# Reading a minibinder's interface with the sulfurtransferase TusA

The starting design is an 87-residue helical minibinder that rests its second and third helices, and the loop between them, against the sulfurtransferase TusA from Succinivibrionaceae.

Target sequence: METLKIDATGLSCPEPLTLLRNAIRKADNGQVIEILSDDPVSLRDIPAFCNFMKHELLSMPTEESPNLFIIKKTASR

Starting binder: PLEHIQLEPGGPRHRRVRRLMKAAARRLMRMARRRGDDDLFERARIMLNIVEEPEEIRKGVRFLLEIEREGSPEVRREIRRFLRAIQ

Predicted structure:
Amino acid sequence: METLKIDATGLSCPEPLTLLRNAIRKADNGQVIEILSDDPVSLRDIPAFCNFMKHELLSMPTEESPNLFIIKKTASR
Amino acid sequence: PLEHIQLEPGGPRHRRVRRLMKAAARRLMRMARRRGDDDLFERARIMLNIVEEPEEIRKGVRFLLEIEREGSPEVRREIRRFLRAIQ
Repeated sequence: METLKIDATGLSCPEPLTLLRNAIRKADNGQVIEILSDDPVSLRDIPAFCNFMKHELLSMPTEESPNLFIIKKTASR
Repeated sequence: PLEHIQLEPGGPRHRRVRRLMKAAARRLMRMARRRGDDDLFERARIMLNIVEEPEEIRKGVRFLLEIEREGSPEVRREIRRFLRAIQ
């Protein structure tokens, strides 16, 4: 199962969310998506997107992996 | 129930309901700003940014129904206006 990778660095709200939403539509259920975003708004928007759509947020940015969000597409409820 | 609204992707109903939902979100944001209701403002803003395709719109309807149950009279009226318009 291949991880989808999105580079949204340099983009501002709402563009990182738009790219994530488009990638989720193309992804298979259970597929992992990695998105890089240096927009501070993404720290709020990406978790909110996952909660709204009921996808799994696996990881937020860390010191070891700055700007990196990891999401797993789950089946719609 | 409207939570399961049938929308042909790219069809006229899909485009109309999306347009109406975005307009409702913008009205909720304005109401929230006037009242200083940051929570309502952020919830409406996120919906405005996410809803494009039928699946997202159906989640948006569910979301608005939740807000209606706990909303002020002004908020409830706006949500009911939207729900009537998409029937």

All structures and outcomes here are computed, so each verdict reflects a predicted interface and not a measured affinity.

On binder helix 2, E42 and R45 form salt bridges with target R44 and D45, respectively, while binder I46 lies against target D45 and A48. Binder M47, I50, V51, K59 and F63 gather around target F52. Binder E52 and E56 meet target R21, and binder E53 meets target R25.

Each candidate is built from, and compared with, the best design so far, called the incumbent.

## E42→T

With E42→T in helix 2, the modelled interface improves greatly, and this candidate becomes the incumbent. Threonine gives up the salt bridge to target R44 but hydrogen-bonds to that arginine and rests against it. Binder I46, N49 and I50 gain contacts with target F52, P14 and L17, respectively, while binder E52, E53 and E56 lose contacts. A short, neutral residue may let the helix settle onto more nonpolar surface.

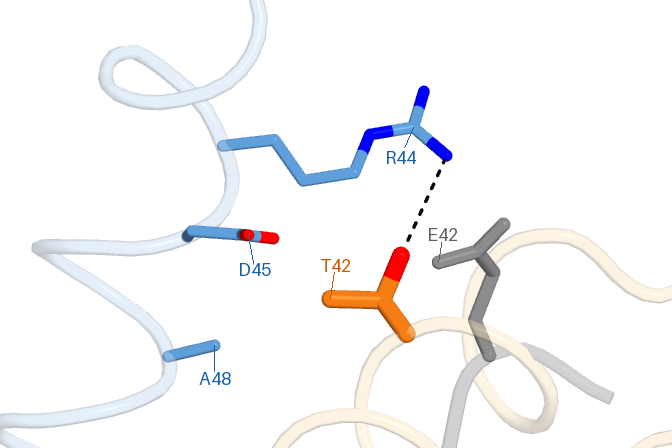
E42→T beside target R44, D45 and A48, with the old side chain in gray, the new one in orange and target residues in blue. Here and below, any dashes link polar atoms that lie close in one sampled model; the text goes by what most predictions agree on, which may be fewer bonds.

## I46→V

Shortening a helix 2 side chain with I46→V makes the modelled interaction stronger, and valine is carried forward. It keeps isoleucine's contacts with target D45 and A48 and exchanges target F52 for L17 and F49. Binder I50 also reaches target M53. Valine is still branched and hydrophobic, and being one carbon smaller may give it a better fit.

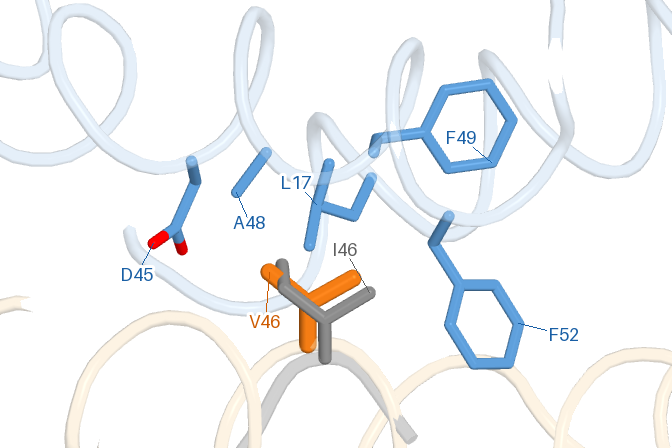
I46→V among target L17, D45, A48, F49 and F52.

## K59→A

Predicted binding is essentially unchanged by K59→A in helix 3, so the incumbent stays. Alanine still touches target F52 but loses lysine's contact with target M53 and its hydrogen bond to target S76. Meanwhile, binder E56 switches its salt bridge from target R25 to R21. The lysine's extra contacts appear dispensable, or are offset by such adjustments.

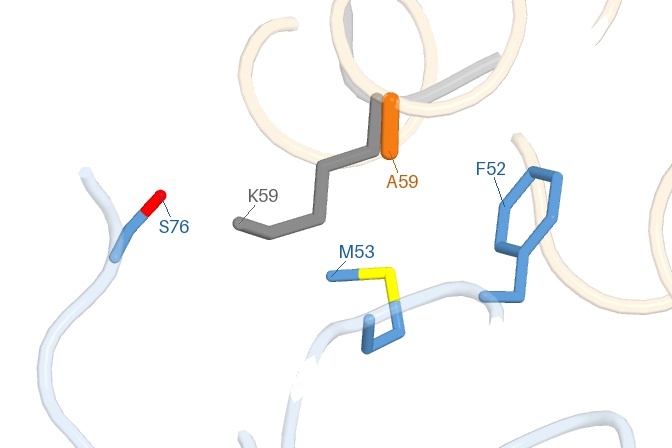
K59→A with target F52, M53 and S76.

## K59→A + F63→S

The modelled interface improves with K59→A + F63→S, and both helix 3 substitutions join the incumbent. The smaller side chains both stay against target F52. Binder position 59 again lets go of target M53 and S76, and binder E56 again pairs with target R21. Since K59→A alone makes little difference, the gain points to serine, at least alongside alanine. Removing the binder's aromatic ring may ease crowding around the target's.

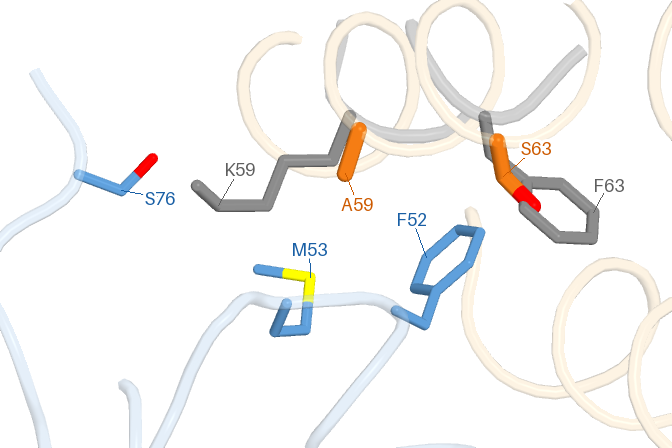
K59→A + F63→S with target F52, M53 and S76.

## E55→L

E55→L, in helix 3, sharply reduces predicted binding and is not kept. Glutamate lies against target M53, whereas leucine finds no lasting partner. Helix 2 is affected too: binder M47, N49 and I50 lose target F52, P14 and L17, respectively, and binder N49 moves to target L17 and T18. This suggests that the whole binder sits differently.

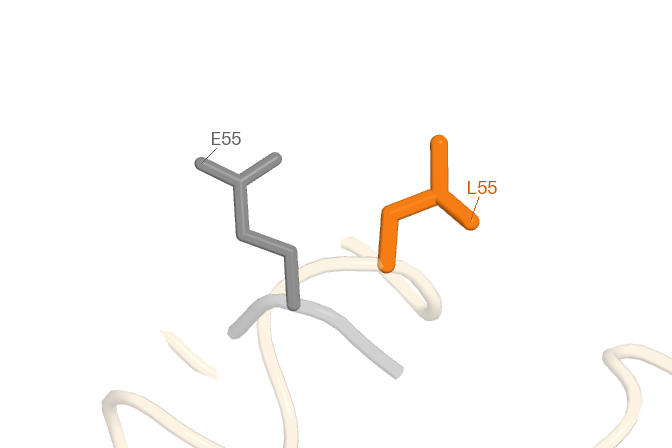
E55→L with the old binder laid onto the new pose and no target residue near enough to draw.

## E56→D + R62→K

The modelled interaction gets much weaker with E56→D + R62→K in helix 3, and the incumbent holds. Both charges are conserved, but the geometry changes. The shorter aspartate keeps target M53 and loses the salt bridge to target R21. Lysine loses arginine's hydrogen bond to the backbone of target F52 and only grazes target R77. Binder I50 also loses its backbone hydrogen bond to target R21. This candidate alone cannot apportion the damage.

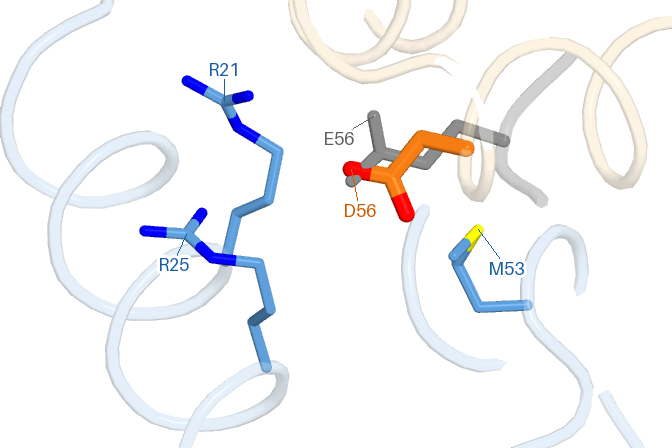
E56→D with target R21, R25 and M53.

## D38→R

Reversing a helix 2 charge with D38→R leaves predicted binding about level, and the substitution is not adopted. Aspartate makes no consistent contact with the target. Arginine brings a positive charge near target R44, but any repulsion seems to cost little.

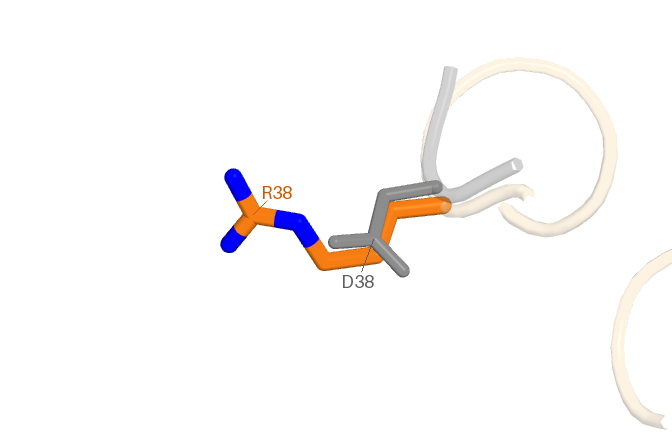
D38→R, with no target residue close enough to show.

## L83→F

L83→F in helix 4 makes no appreciable difference to the modelled interface, so leucine stays. Neither side chain engages the target, which probably explains why the added aromatic surface earns nothing.

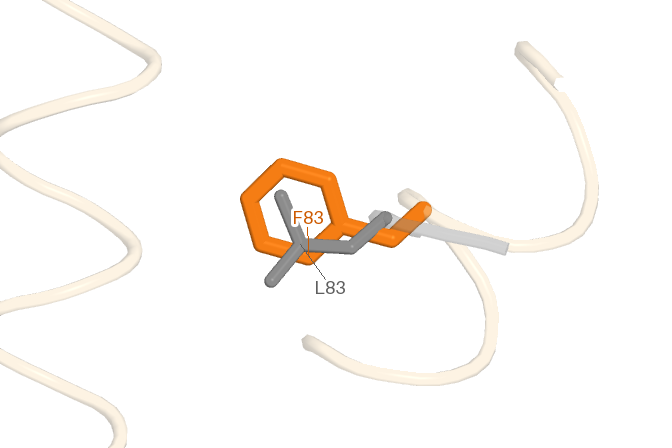
L83→F, with no target residue within drawing range.

## A59→L

The modelled interface deteriorates with A59→L in helix 3, and alanine is retained. Leucine keeps the contact with target F52 and adds target M53, so touching more of the target need not help. Size alone is a poor explanation, because the long lysine matched alanine in an earlier incumbent. Leucine's branched bulk may be harder to accommodate than a flexible chain.

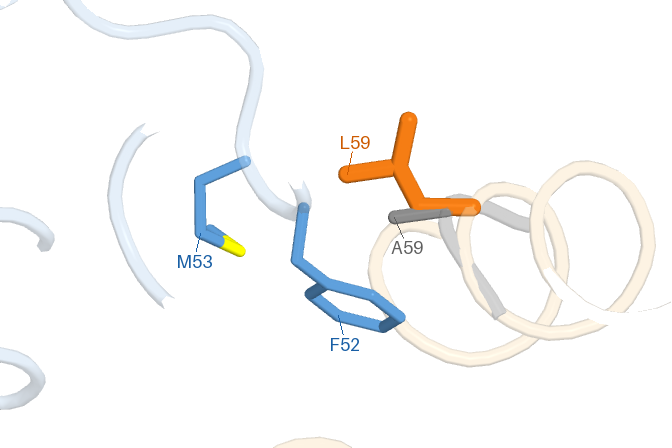
A59→L beside target F52 and M53.

## V46→F + E52→D

Combining V46→F + E52→D reduces predicted binding, and neither is kept. On helix 2, phenylalanine retains target A48, F49 and F52 but trades target D45 for L17. In the loop, aspartate only brushes target R21 and R25, where glutamate rested against the former. Binder T42, N49 and I50 also lose contacts. The large ring may displace helix 2, although the shorter loop residue could share the blame.

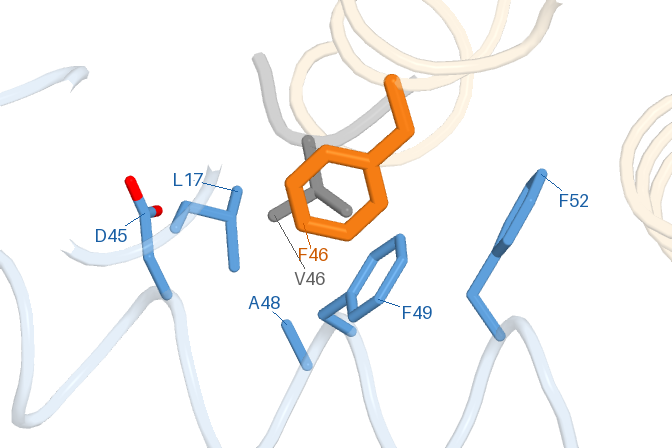
V46→F among target L17, D45, A48, F49 and F52.

## I5→L

With I5→L, the modelled interaction is about as strong as before, and the incumbent stands. This position lies in a loop near the binder's N terminus, where neither isomer has a stable contact with the target.

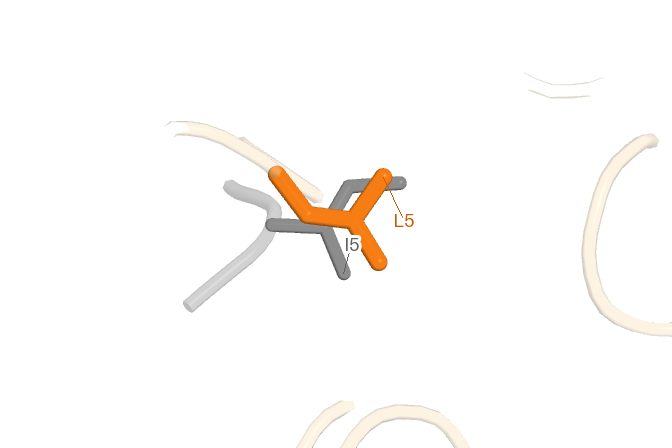
I5→L, with no target residue near enough to appear.

## T42→E

Restoring glutamate to helix 2 with T42→E makes the modelled interface deteriorate markedly, so threonine stays. The contact with target R44 disappears, and glutamate does not recover its original salt bridge. Binder R45 also loses its salt bridge to target D45, and binder V46 loses target D45 and F49. Threonine has now outperformed glutamate in two backgrounds, suggesting that fit matters more here than opposite charge.

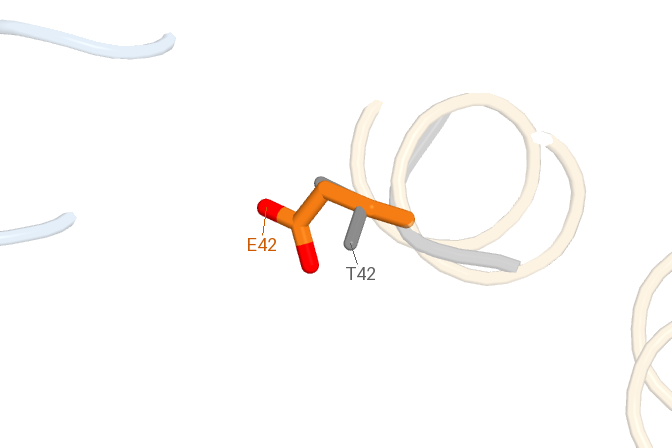
T42→E with the old binder overlaid on the new pose and no target residue close enough to draw.

## R62→K

On its own, R62→K in helix 3 leaves predicted binding much the same and is not carried forward. Lysine has no persistent target partner, so the hydrogen bond to the backbone of target F52 goes, as does the proximity to positively charged target K54. These effects may be small or may cancel. The earlier loss with E56→D + R62→K therefore seems to involve the aspartate, alone or in combination.

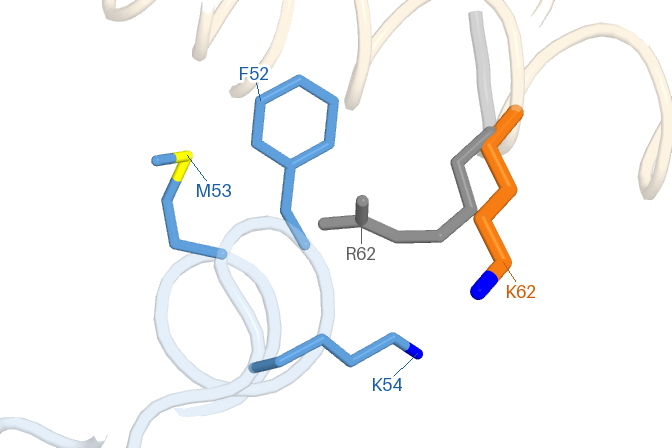
R62→K with target F52, M53 and K54.

## M47→I

The modelled interface holds roughly steady with M47→I in helix 2, and methionine remains. Either side chain lies against target F52, suggesting some tolerance for different hydrophobic shapes. Binder V46 loses target D45 and F49 without an evident penalty.

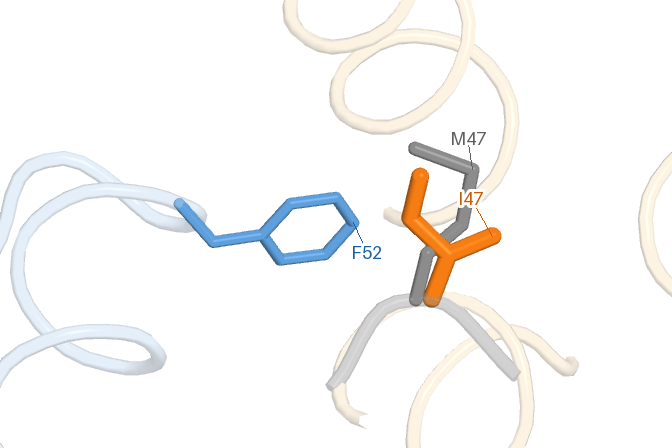
M47→I beside target F52.

## N49→I + A59→V

N49→I + A59→V weakens the modelled interaction, and the pair is dropped. On helix 2, isoleucine leaves target P14 for L17 and makes a backbone hydrogen bond to target R21, both interactions that binder I50 loses. On helix 3, valine only skims target F52 and M53, whereas alanine sat against the phenylalanine. Helix 2 may have slid, but neither substitution is tested alone.

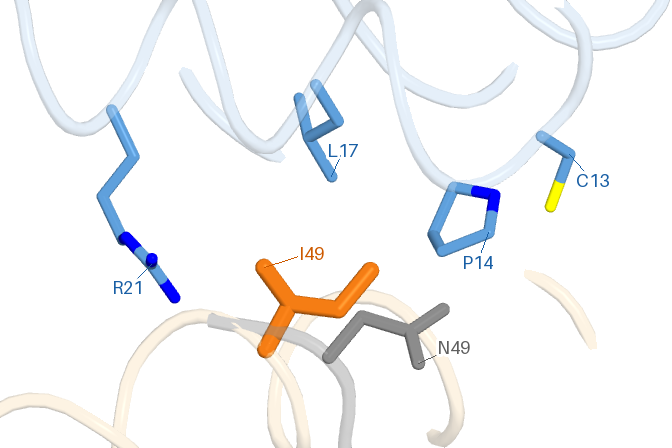
N49→I with target C13, P14, L17 and R21.

## E56→D + S63→L

Predicted binding is reduced by E56→D + S63→L in helix 3, leaving the incumbent in place. Aspartate again loses the salt bridge to target R21 and makes only glancing contact with target F52 and M53. Leucine meets target F52 as serine did, while binder V46 loses that contact. The recurring loss suggests that glutamate's reach matters, though leucine's bulk may contribute.

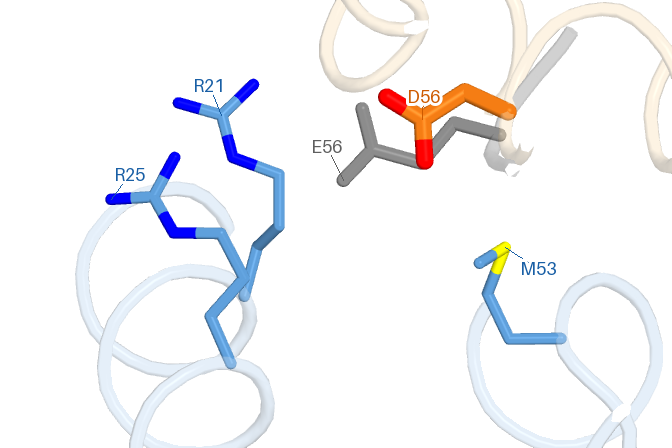
E56→D beside target R21, R25 and M53.

## R62→Q

Removing a helix 3 charge with R62→Q has little effect on predicted binding, so arginine stays. Glutamine, like lysine, gives up the hydrogen bond to the backbone of target F52 without finding another partner. That bond appears to be optional.

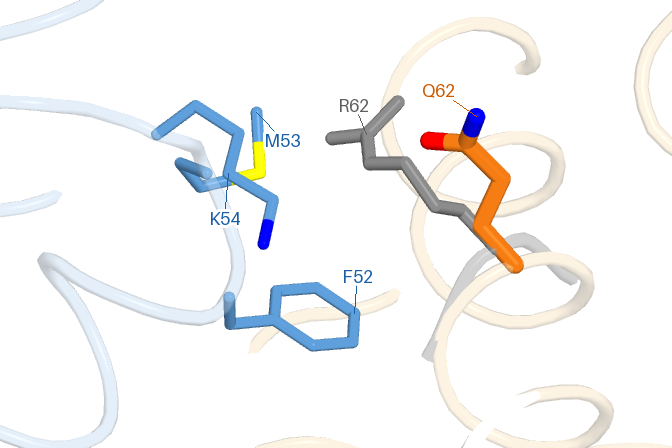
R62→Q with target F52, M53 and K54.

## E66→W

After E66→W in helix 3, the modelled interaction is neither clearly stronger nor weaker, and the incumbent is kept. The salt bridge to target K54 vanishes, and tryptophan does not settle against the target. That ion pair probably contributes little, as is common for charges exposed to water.

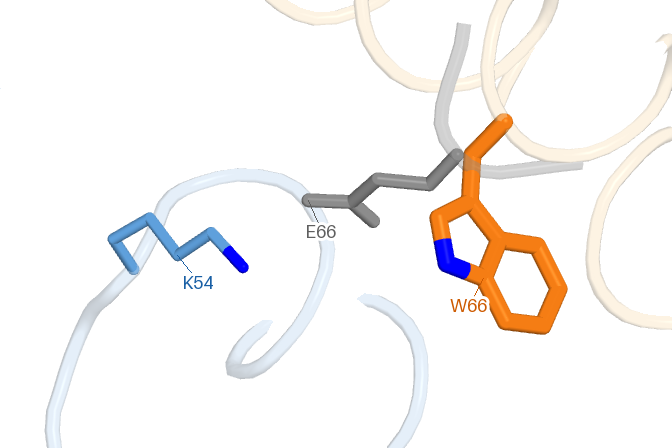
E66→W beside target K54.

## N49→L

With N49→L in helix 2, the modelled interface deteriorates, and asparagine is retained. Leucine keeps target P14 and adds L17, but binder V46 loses target D45, and binder I50 and E52 no longer rest against target R21. As with isoleucine here, a hydrophobic side chain may gain local contact at its neighbours' expense.

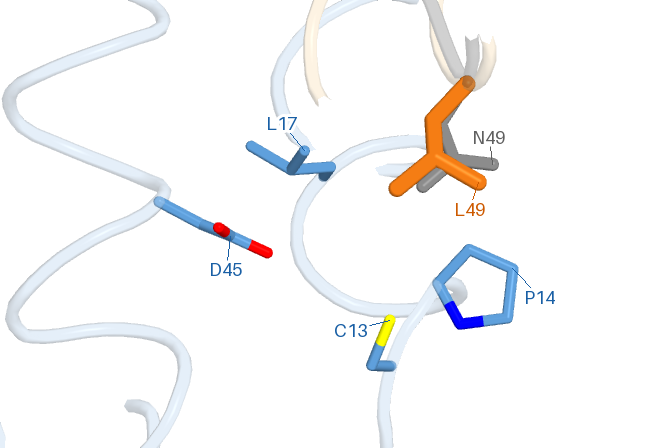
N49→L with target C13, P14, L17 and D45.

## E42→T + I46→V + K59→A + F63→S

The best design overall carries these four substitutions. Its predicted binding is greatly improved over the start, and its interface is modelled with confidence.

Final binder: PLEHIQLEPGGPRHRRVRRLMKAAARRLMRMARRRGDDDLFTRARVMLNIVEEPEEIRAGVRSLLEIEREGSPEVRREIRRFLRAIQ

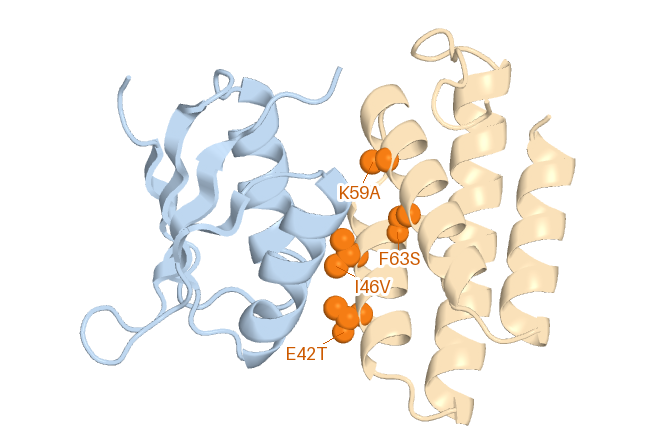
The whole final complex, with the target in pale blue, the binder in pale orange and side chains that differ from the start as orange spheres.

## What TusA wants from a binder

The predictions favor a hydrophobic centre of moderate bulk. Binder V46 and I50 cover target F49 and F52, with binder M47 and V51 also meeting the latter. Valine does better than isoleucine at binder position 46, and the small A59 and S63 together suit helix 3 better than lysine and phenylalanine.

Around that centre, the predictions favor particular polar residues on the binder: threonine at 42 against target R44, asparagine at 49 against target P14, and glutamate at 55 against target M53. Glutamate at binder position 56, long enough to pair with target R21, also seems preferred, though that evidence comes only from paired substitutions. Binder positions 5, 38, 47, 62, 66 and 83 tolerate the single substitutions tried.

The predictions argue most strongly against glutamate at binder position 42 and leucine at 55, and also against leucine at 49 or 59. Phenylalanine at 46, aspartate at 56 and leucine at 63 are suspect, but never isolated. In these models, added hydrophobic bulk brings no gain, and the favored binder is compact where it faces target F52 and keeps its polar residues around the rim.